# Minibinder variants against an MFS transporter

The target is an MFS transporter from Actinomycetes.

Target sequence: MWLTVLLASLAGIMGANAVPHFVKGMVGEQFPNVWGNSALRNAVAGTLGLALAAMIGYWADFGAHTLAGIAGASVGALAMAVFHGLRGAYRLNTALGLPNPL

Starting binder: NLLAEVIALAKKLIALIKELIENDKEESALRRQLDALIENDPENKGRRAELEAQIAATIDEGLPIVLAIVDTASNLFTTTPEYIREERKKQ

Here is the predicted structure of the unmutated complex.
Amino acid sequence: MWLTVLLASLAGIMGANAVPHFVKGMVGEQFPNVWGNSALRNAVAGTLGLALAAMIGYWADFGAHTLAGIAGASVGALAMAVFHGLRGAYRLNTALGLPNPL
Amino acid sequence: NLLAEVIALAKKLIALIKELIENDKEESALRRQLDALIENDPENKGRRAELEAQIAATIDEGLPIVLAIVDTASNLFTTTPEYIREERKKQ
Repeated sequence: MWLTVLLASLAGIMGANAVPHFVKGMVGEQFPNVWGNSALRNAVAGTLGLALAAMIGYWADFGAHTLAGIAGASVGALAMAVFHGLRGAYRLNTALGLPNPL
Repeated sequence: NLLAEVIALAKKLIALIKELIENDKEESALRRQLDALIENDPENKGRRAELEAQIAATIDEGLPIVLAIVDTASNLFTTTPEYIREERKKQ
């Protein structure tokens, strides 16, 4: 049970983090990214993040513990949504000495 | 020093993940035994209750492992940015 909760939570975190990078990159806009702030780098990072989230979600085996998996993924996604809602990506780049887009 | 701490935390995290995988394998094995019991057989009530208790105990044993993983991962996320900042200050 707890392995599914852990992996589903990680999938939720990864998937939710990928969303702003994917969306901003796809519309040609910059977004704070430790890998580089350009739209293209954000689009690639977002795509890779979504792919990794899908793979981790597959490894979680939601079939074995469906409710625990959904709860874990939901908590993970919410935590990441709050992080970004508080401008977490901008704060992280600043903390690392990296530039932020305007 | 910070590098050694990061490496030690990473090794600990890997070991804890292996423990959680073994805990999950044990639970899965018990569930397969429970699923193999003939449904609606009154003679299986005692055996079913025993397997359900063993599954619950296995889940209880998994909780401290997952809490240790979260704690170790949190320490790793704190220490790694500190290591990067310290390396950038060296010349």

All structures and changes in binding described here are computational predictions, and none has been checked by experiment.

## Around the target's N-terminus

Trial 1, p.Glu27Gln/p.Ile59Val, is predicted to impair binding relative to the start. Binder Glu27, on helix 1, originally hydrogen-bonds to the backbone of target Met1, while binder Ile59, on helix 2, rests against that methionine. The variant has no reliable pose, and either the lost charge or the shorter side chain could be responsible.

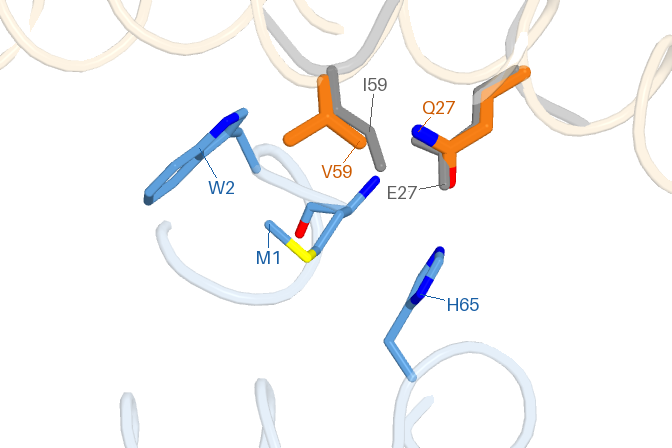
The p.Glu27Gln/p.Ile59Val variant is laid onto the earlier pose near target Met1, Trp2 and His65, with old side chains gray, new ones orange and target residues blue. Each close-up shows one of several predicted models, with close polar atoms joined by dashes; only those that persist from model to model count as bonds in the text.

In trial 2, p.Val66Phe on helix 2 is predicted to improve binding greatly and becomes the running best. Valine reaches only target Trp2, whereas phenylalanine also covers Val5 and Leu6, probably burying more of this hydrophobic helix face. Farther along, binder Ile84 gains contact with target Leu96.

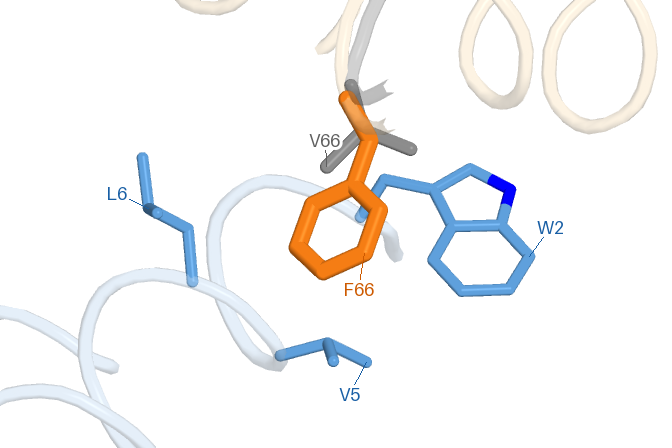
The p.Val66Phe substitution is shown with target Trp2, Val5 and Leu6.

Trial 3 introduces p.Gly62Ile, and predicted binding is sharply reduced. Binder Gly62, a turn from Phe66, only grazes target Trp2, and with isoleucine the binder cannot be placed confidently. There may be no room for a bulky side chain here.

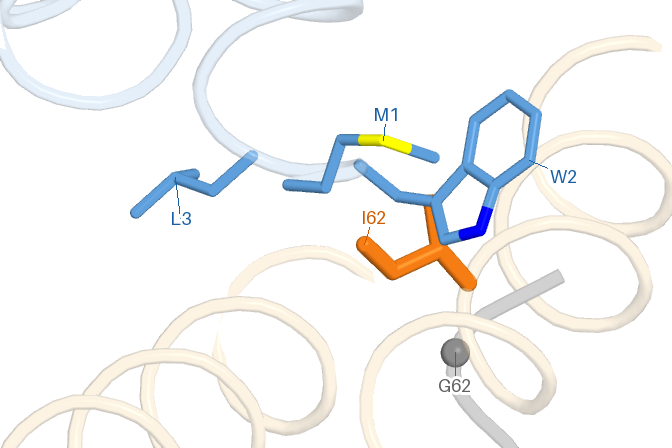
The p.Gly62Ile variant is overlaid on the earlier pose beside target Met1, Trp2 and Leu3.

With p.Phe66Ile, the trial 4 variant is predicted to bind more weakly. Isoleucine keeps target Trp2 and Leu6 but loses Val5, and added contact between binder Glu27 and target Met1 does not compensate. The ring's reach seems to matter beyond hydrophobicity alone.

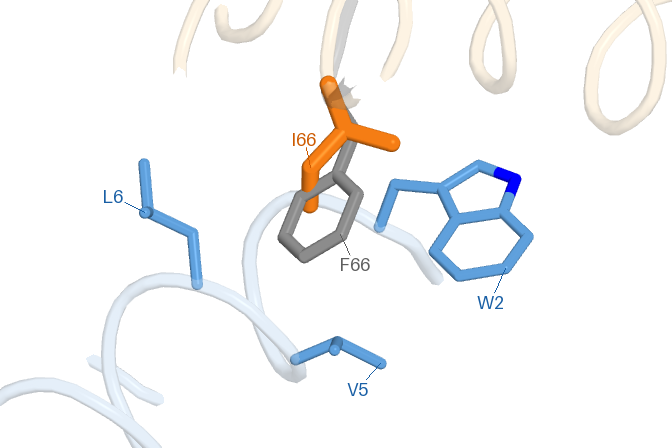
The p.Phe66Ile substitution appears beside target Trp2, Val5 and Leu6.

## The polar edges and the hydrophobic patches

Trial 5, p.Glu27Tyr/p.Gly62Phe/p.Arg88Ile, is predicted to be very damaging. In the running best, Glu27 hydrogen-bonds to target His65 and the Met1 backbone, while binder Arg88, late in helix 2, bonds to the backbone of target Leu96 and Gly97. No dependable pose remains. Lost hydrogen bonds and crowding at position 62 are both plausible causes, but cannot be separated.

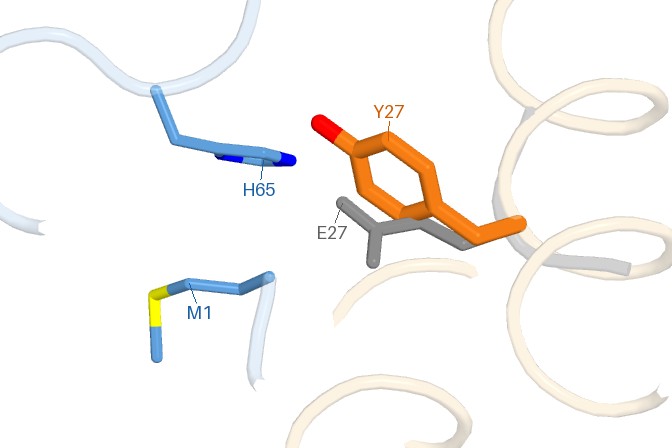
The p.Glu27Tyr substitution is laid onto the earlier pose near target Met1 and His65.

Predicted binding is essentially unchanged by p.Ile84Leu in trial 6, so the running best keeps isoleucine. Leucine at this helix 2 site loses steady contact with target Leu96, suggesting that this contact contributes little.

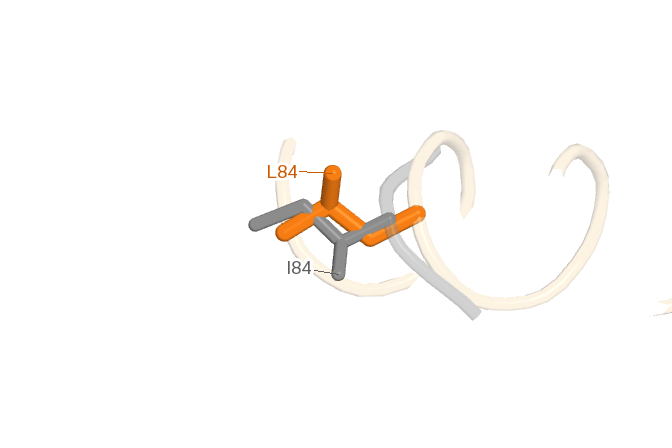
For p.Ile84Leu, the old binder is laid onto the new pose, with no target residue near enough to draw.

In trial 7, p.Asp24Val is predicted to impair binding severely. Binder Asp24, on helix 1, lies against target Leu3, so valine might seem a natural match, yet it yields no convincing pose. That contact does not explain the preference for aspartate.

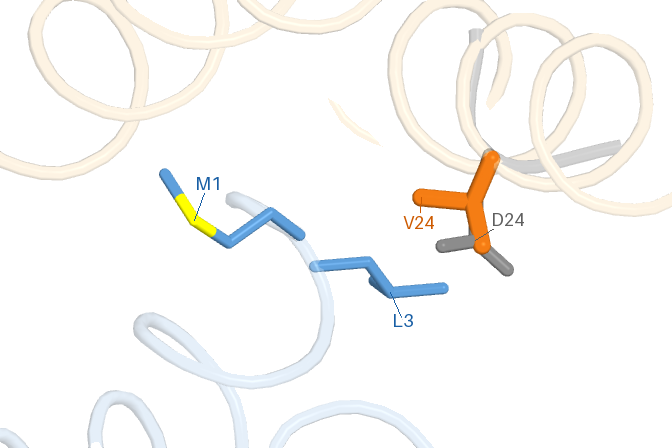
The p.Asp24Val variant is superimposed on the earlier pose by target Met1 and Leu3.

Trial 8 combines p.Phe66Val/p.Asn75Pro/p.Thr79Leu on helix 2 and is predicted to bind far more weakly. The ring covering target Trp2, Val5 and Leu6 is gone, and the pose becomes uncertain. Binder Asn75 and Thr79 have no persistent target contacts to lose, but proline could add to the harm by disrupting the helix.

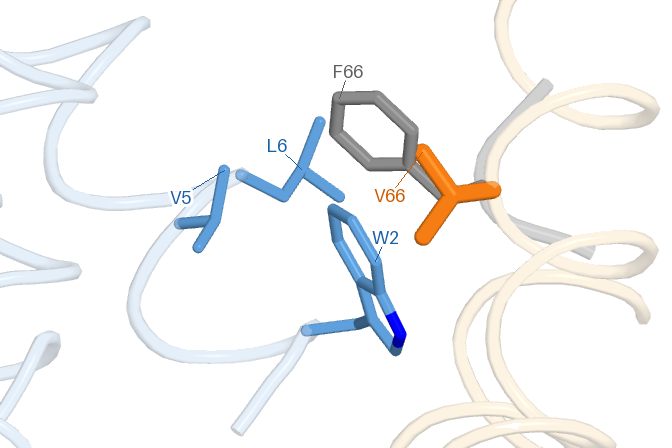
The p.Phe66Val substitution is drawn with target Trp2, Val5 and Leu6.

Trial 9 makes p.Glu27Ile alone, and predicted binding falls steeply. The isoleucine side chain cannot reproduce glutamate's hydrogen bonds to target Met1 and His65, and no reliable pose emerges. This edge of the site appears to need a polar partner, perhaps specifically a carboxylate.

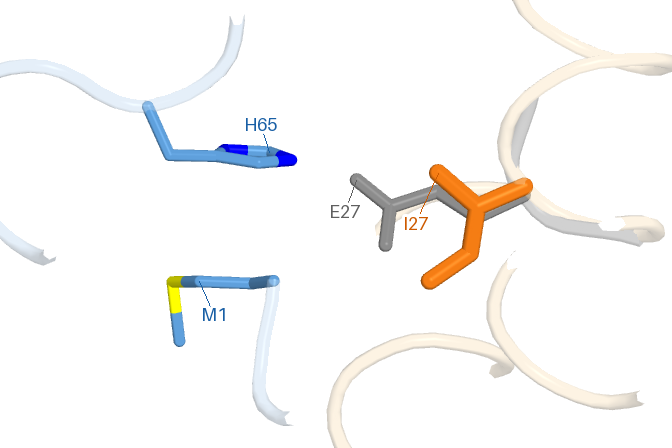
The p.Glu27Ile variant is placed on the earlier pose beside target Met1 and His65.

The pair p.Ile21Phe/p.Arg88Asn in trial 10 is predicted to be damaging. On binder helix 1, Phe21 meets target Leu3 as isoleucine does, gaining no new partner. Binder Asn88 keeps the hydrogen bond to the target Leu96 backbone but loses Gly97. Its shorter reach may be the cost, although the bulkier residue at 21 could also contribute.

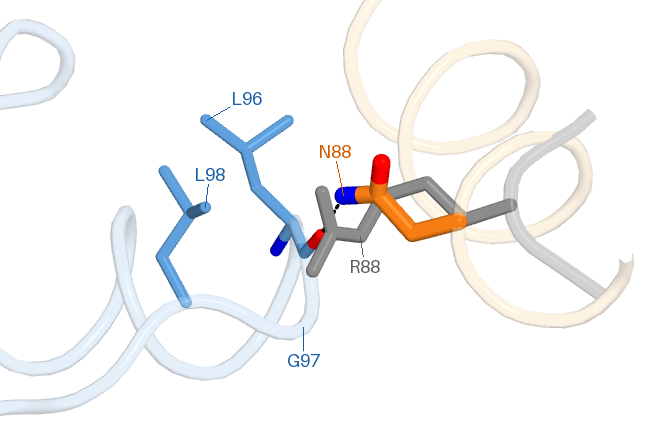
The p.Arg88Asn substitution is shown near target Leu96, Gly97 and Leu98.

Trial 11, p.Ile59Tyr/p.Arg88Lys, is predicted to be advantageous, and both substitutions enter the running best. Like isoleucine, binder Tyr59 sits against target Met1 and makes a backbone hydrogen bond to target Trp2. Binder Lys88 bonds to the backbone of target Leu96 but no longer Gly97. A broader tyrosine surface against the methionine might account for the gain, but neither substitution is tested alone.

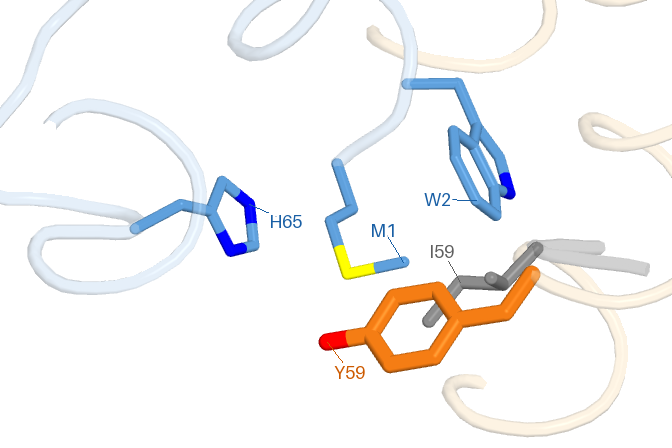
The p.Ile59Tyr substitution appears with target Met1, Trp2 and His65.

In trial 12, p.Ala49Pro/p.Ala57Glu/p.Phe66Val greatly reduces predicted binding. Positions 49 and 57 on binder helix 2 make no lasting target contact before or after, while Val66 retains only target Trp2. Binder Lys88 also loses its bond to target Leu96, although binder Glu27 gains packing against target Met1. Losing the ring probably explains much of this, given trial 2, and proline may also strain the helix.

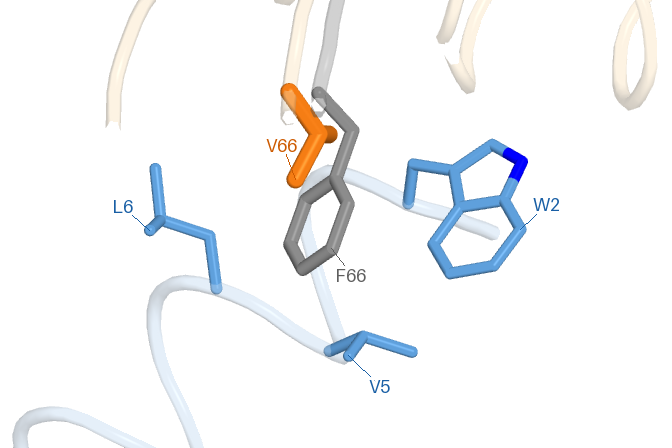
The p.Phe66Val substitution is viewed against target Trp2, Val5 and Leu6.

The trial 13 variant, p.Asp24Ile/p.Glu27His/p.Phe66Leu, is predicted to bind much more weakly. It replaces the acidic binder residues facing target Leu3, Met1 and His65, along with the ring over target Trp2, Val5 and Leu6, and has no trustworthy pose. Each position is sensitive when changed alone, so no single substitution can take the blame.

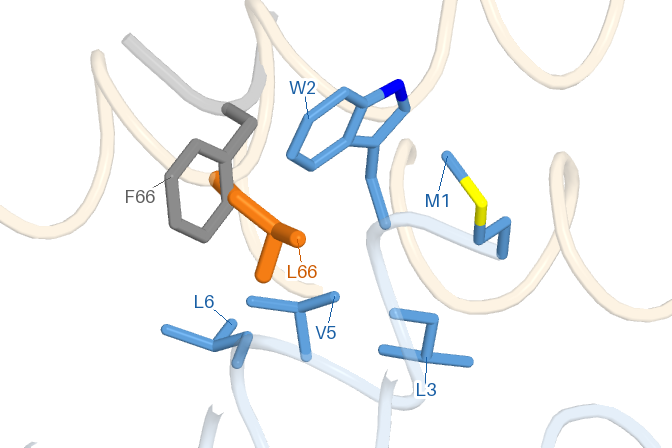
The p.Phe66Leu substitution is overlaid on the earlier pose with target Met1, Trp2, Leu3, Val5 and Leu6.

## The flanks of the interface

Trial 14, p.Asp24Phe, is predicted to impair binding. The pose shifts, and binder residue 24 leaves target Leu3 for Val34, Trp35, Gly36, Asn37, Leu98 and Pro99, while binder Lys88 loses its bond to target Leu96. The ring finds a new surface, apparently at the expense of a better overall arrangement.

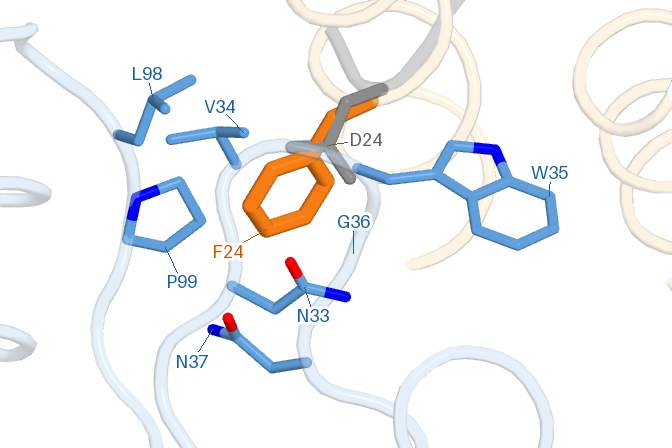
For p.Asp24Phe, the old binder is laid onto the new pose near target Asn33 through Asn37, Leu98 and Pro99.

With p.Arg31Glu in trial 15, predicted binding is reduced. Either residue at this helix 1 position only brushes target His65, so the contacts offer no clear explanation. Another negative charge a turn from binder Glu27 may be unfavorable.

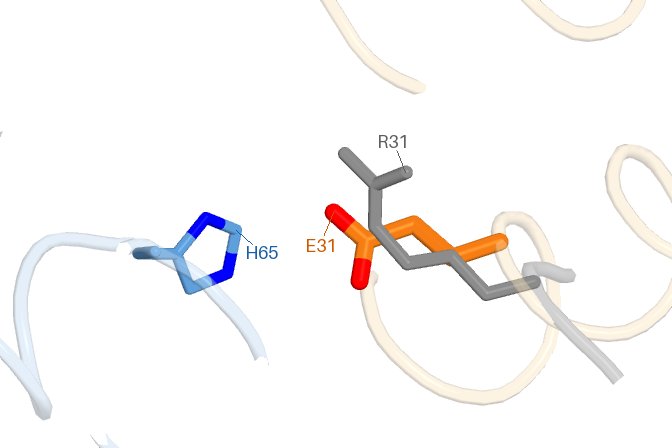
The p.Arg31Glu substitution is shown beside target His65.

Trial 16, p.Pro81Ile/p.Arg85Gln/p.Lys88Arg, is predicted to bind far more tightly and becomes the running best. On binder helix 2, neither Pro81 nor Arg85 steadily engages the target. Now Ile81 lightly touches target Leu92 and Leu96, and binder Gln85 hydrogen-bonds to the backbone of target Ala95. The restored binder Arg88 bonds to the backbone of target Gly97 as well as Leu96, and rests against Gly97. Removing proline may also steady the helix, but the individual contributions are unresolved.

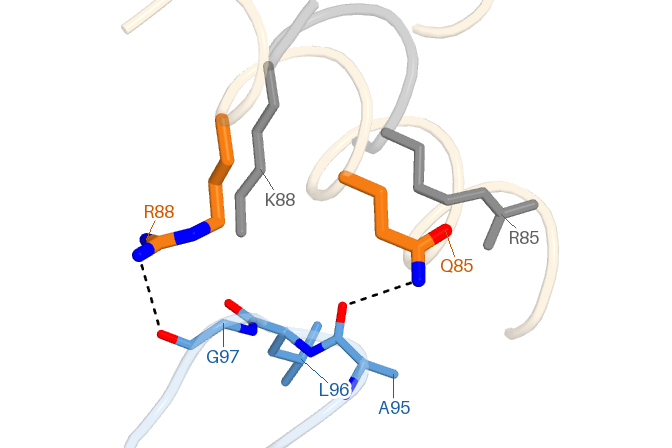
The p.Arg85Gln/p.Lys88Arg substitutions are drawn with target Ala95, Leu96 and Gly97.

## The whole interface

The best design overall comes from trial 16. It differs from the start by p.Ile59Tyr/p.Val66Phe/p.Pro81Ile/p.Arg85Gln, has a confidently modelled interface and is predicted to bind far more tightly.

Final binder: NLLAEVIALAKKLIALIKELIENDKEESALRRQLDALIENDPENKGRRAELEAQIAATYDEGLPIFLAIVDTASNLFTTTIEYIQEERKKQ

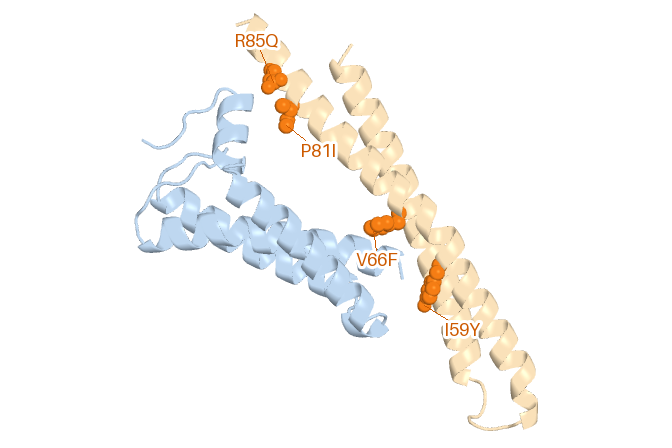
The final complex shows the target in pale blue and the binder in pale orange, with side chains that differ from the start as orange spheres.

The predictions favor a hydrophobic surface around the target's N-terminal helix. Binder Leu20, Ile21, Leu63 and Ile69 together meet target Trp2, Leu3 and Leu6, and at binder position 66 phenylalanine outperforms valine and isoleucine. Binder Tyr59 suits target Met1, though its benefit is seen only in combination. Nearby, the binder fares best keeping tiny Gly62, acidic Asp24 and Glu27, and basic Arg31.

At target Ala95 through Gly97, the predictions favor side chains that can donate hydrogen bonds to backbone, as binder Gln85 and Arg88 do alongside hydrophobic Ile81. Binder position 84 accepts isoleucine or leucine. The changes to avoid are bulk at 62, hydrophobic replacements at 24 or 27, a smaller aliphatic residue at 66 and charge reversal at 31. New helical prolines are also suspect, although they are tried only together with the loss of Phe66.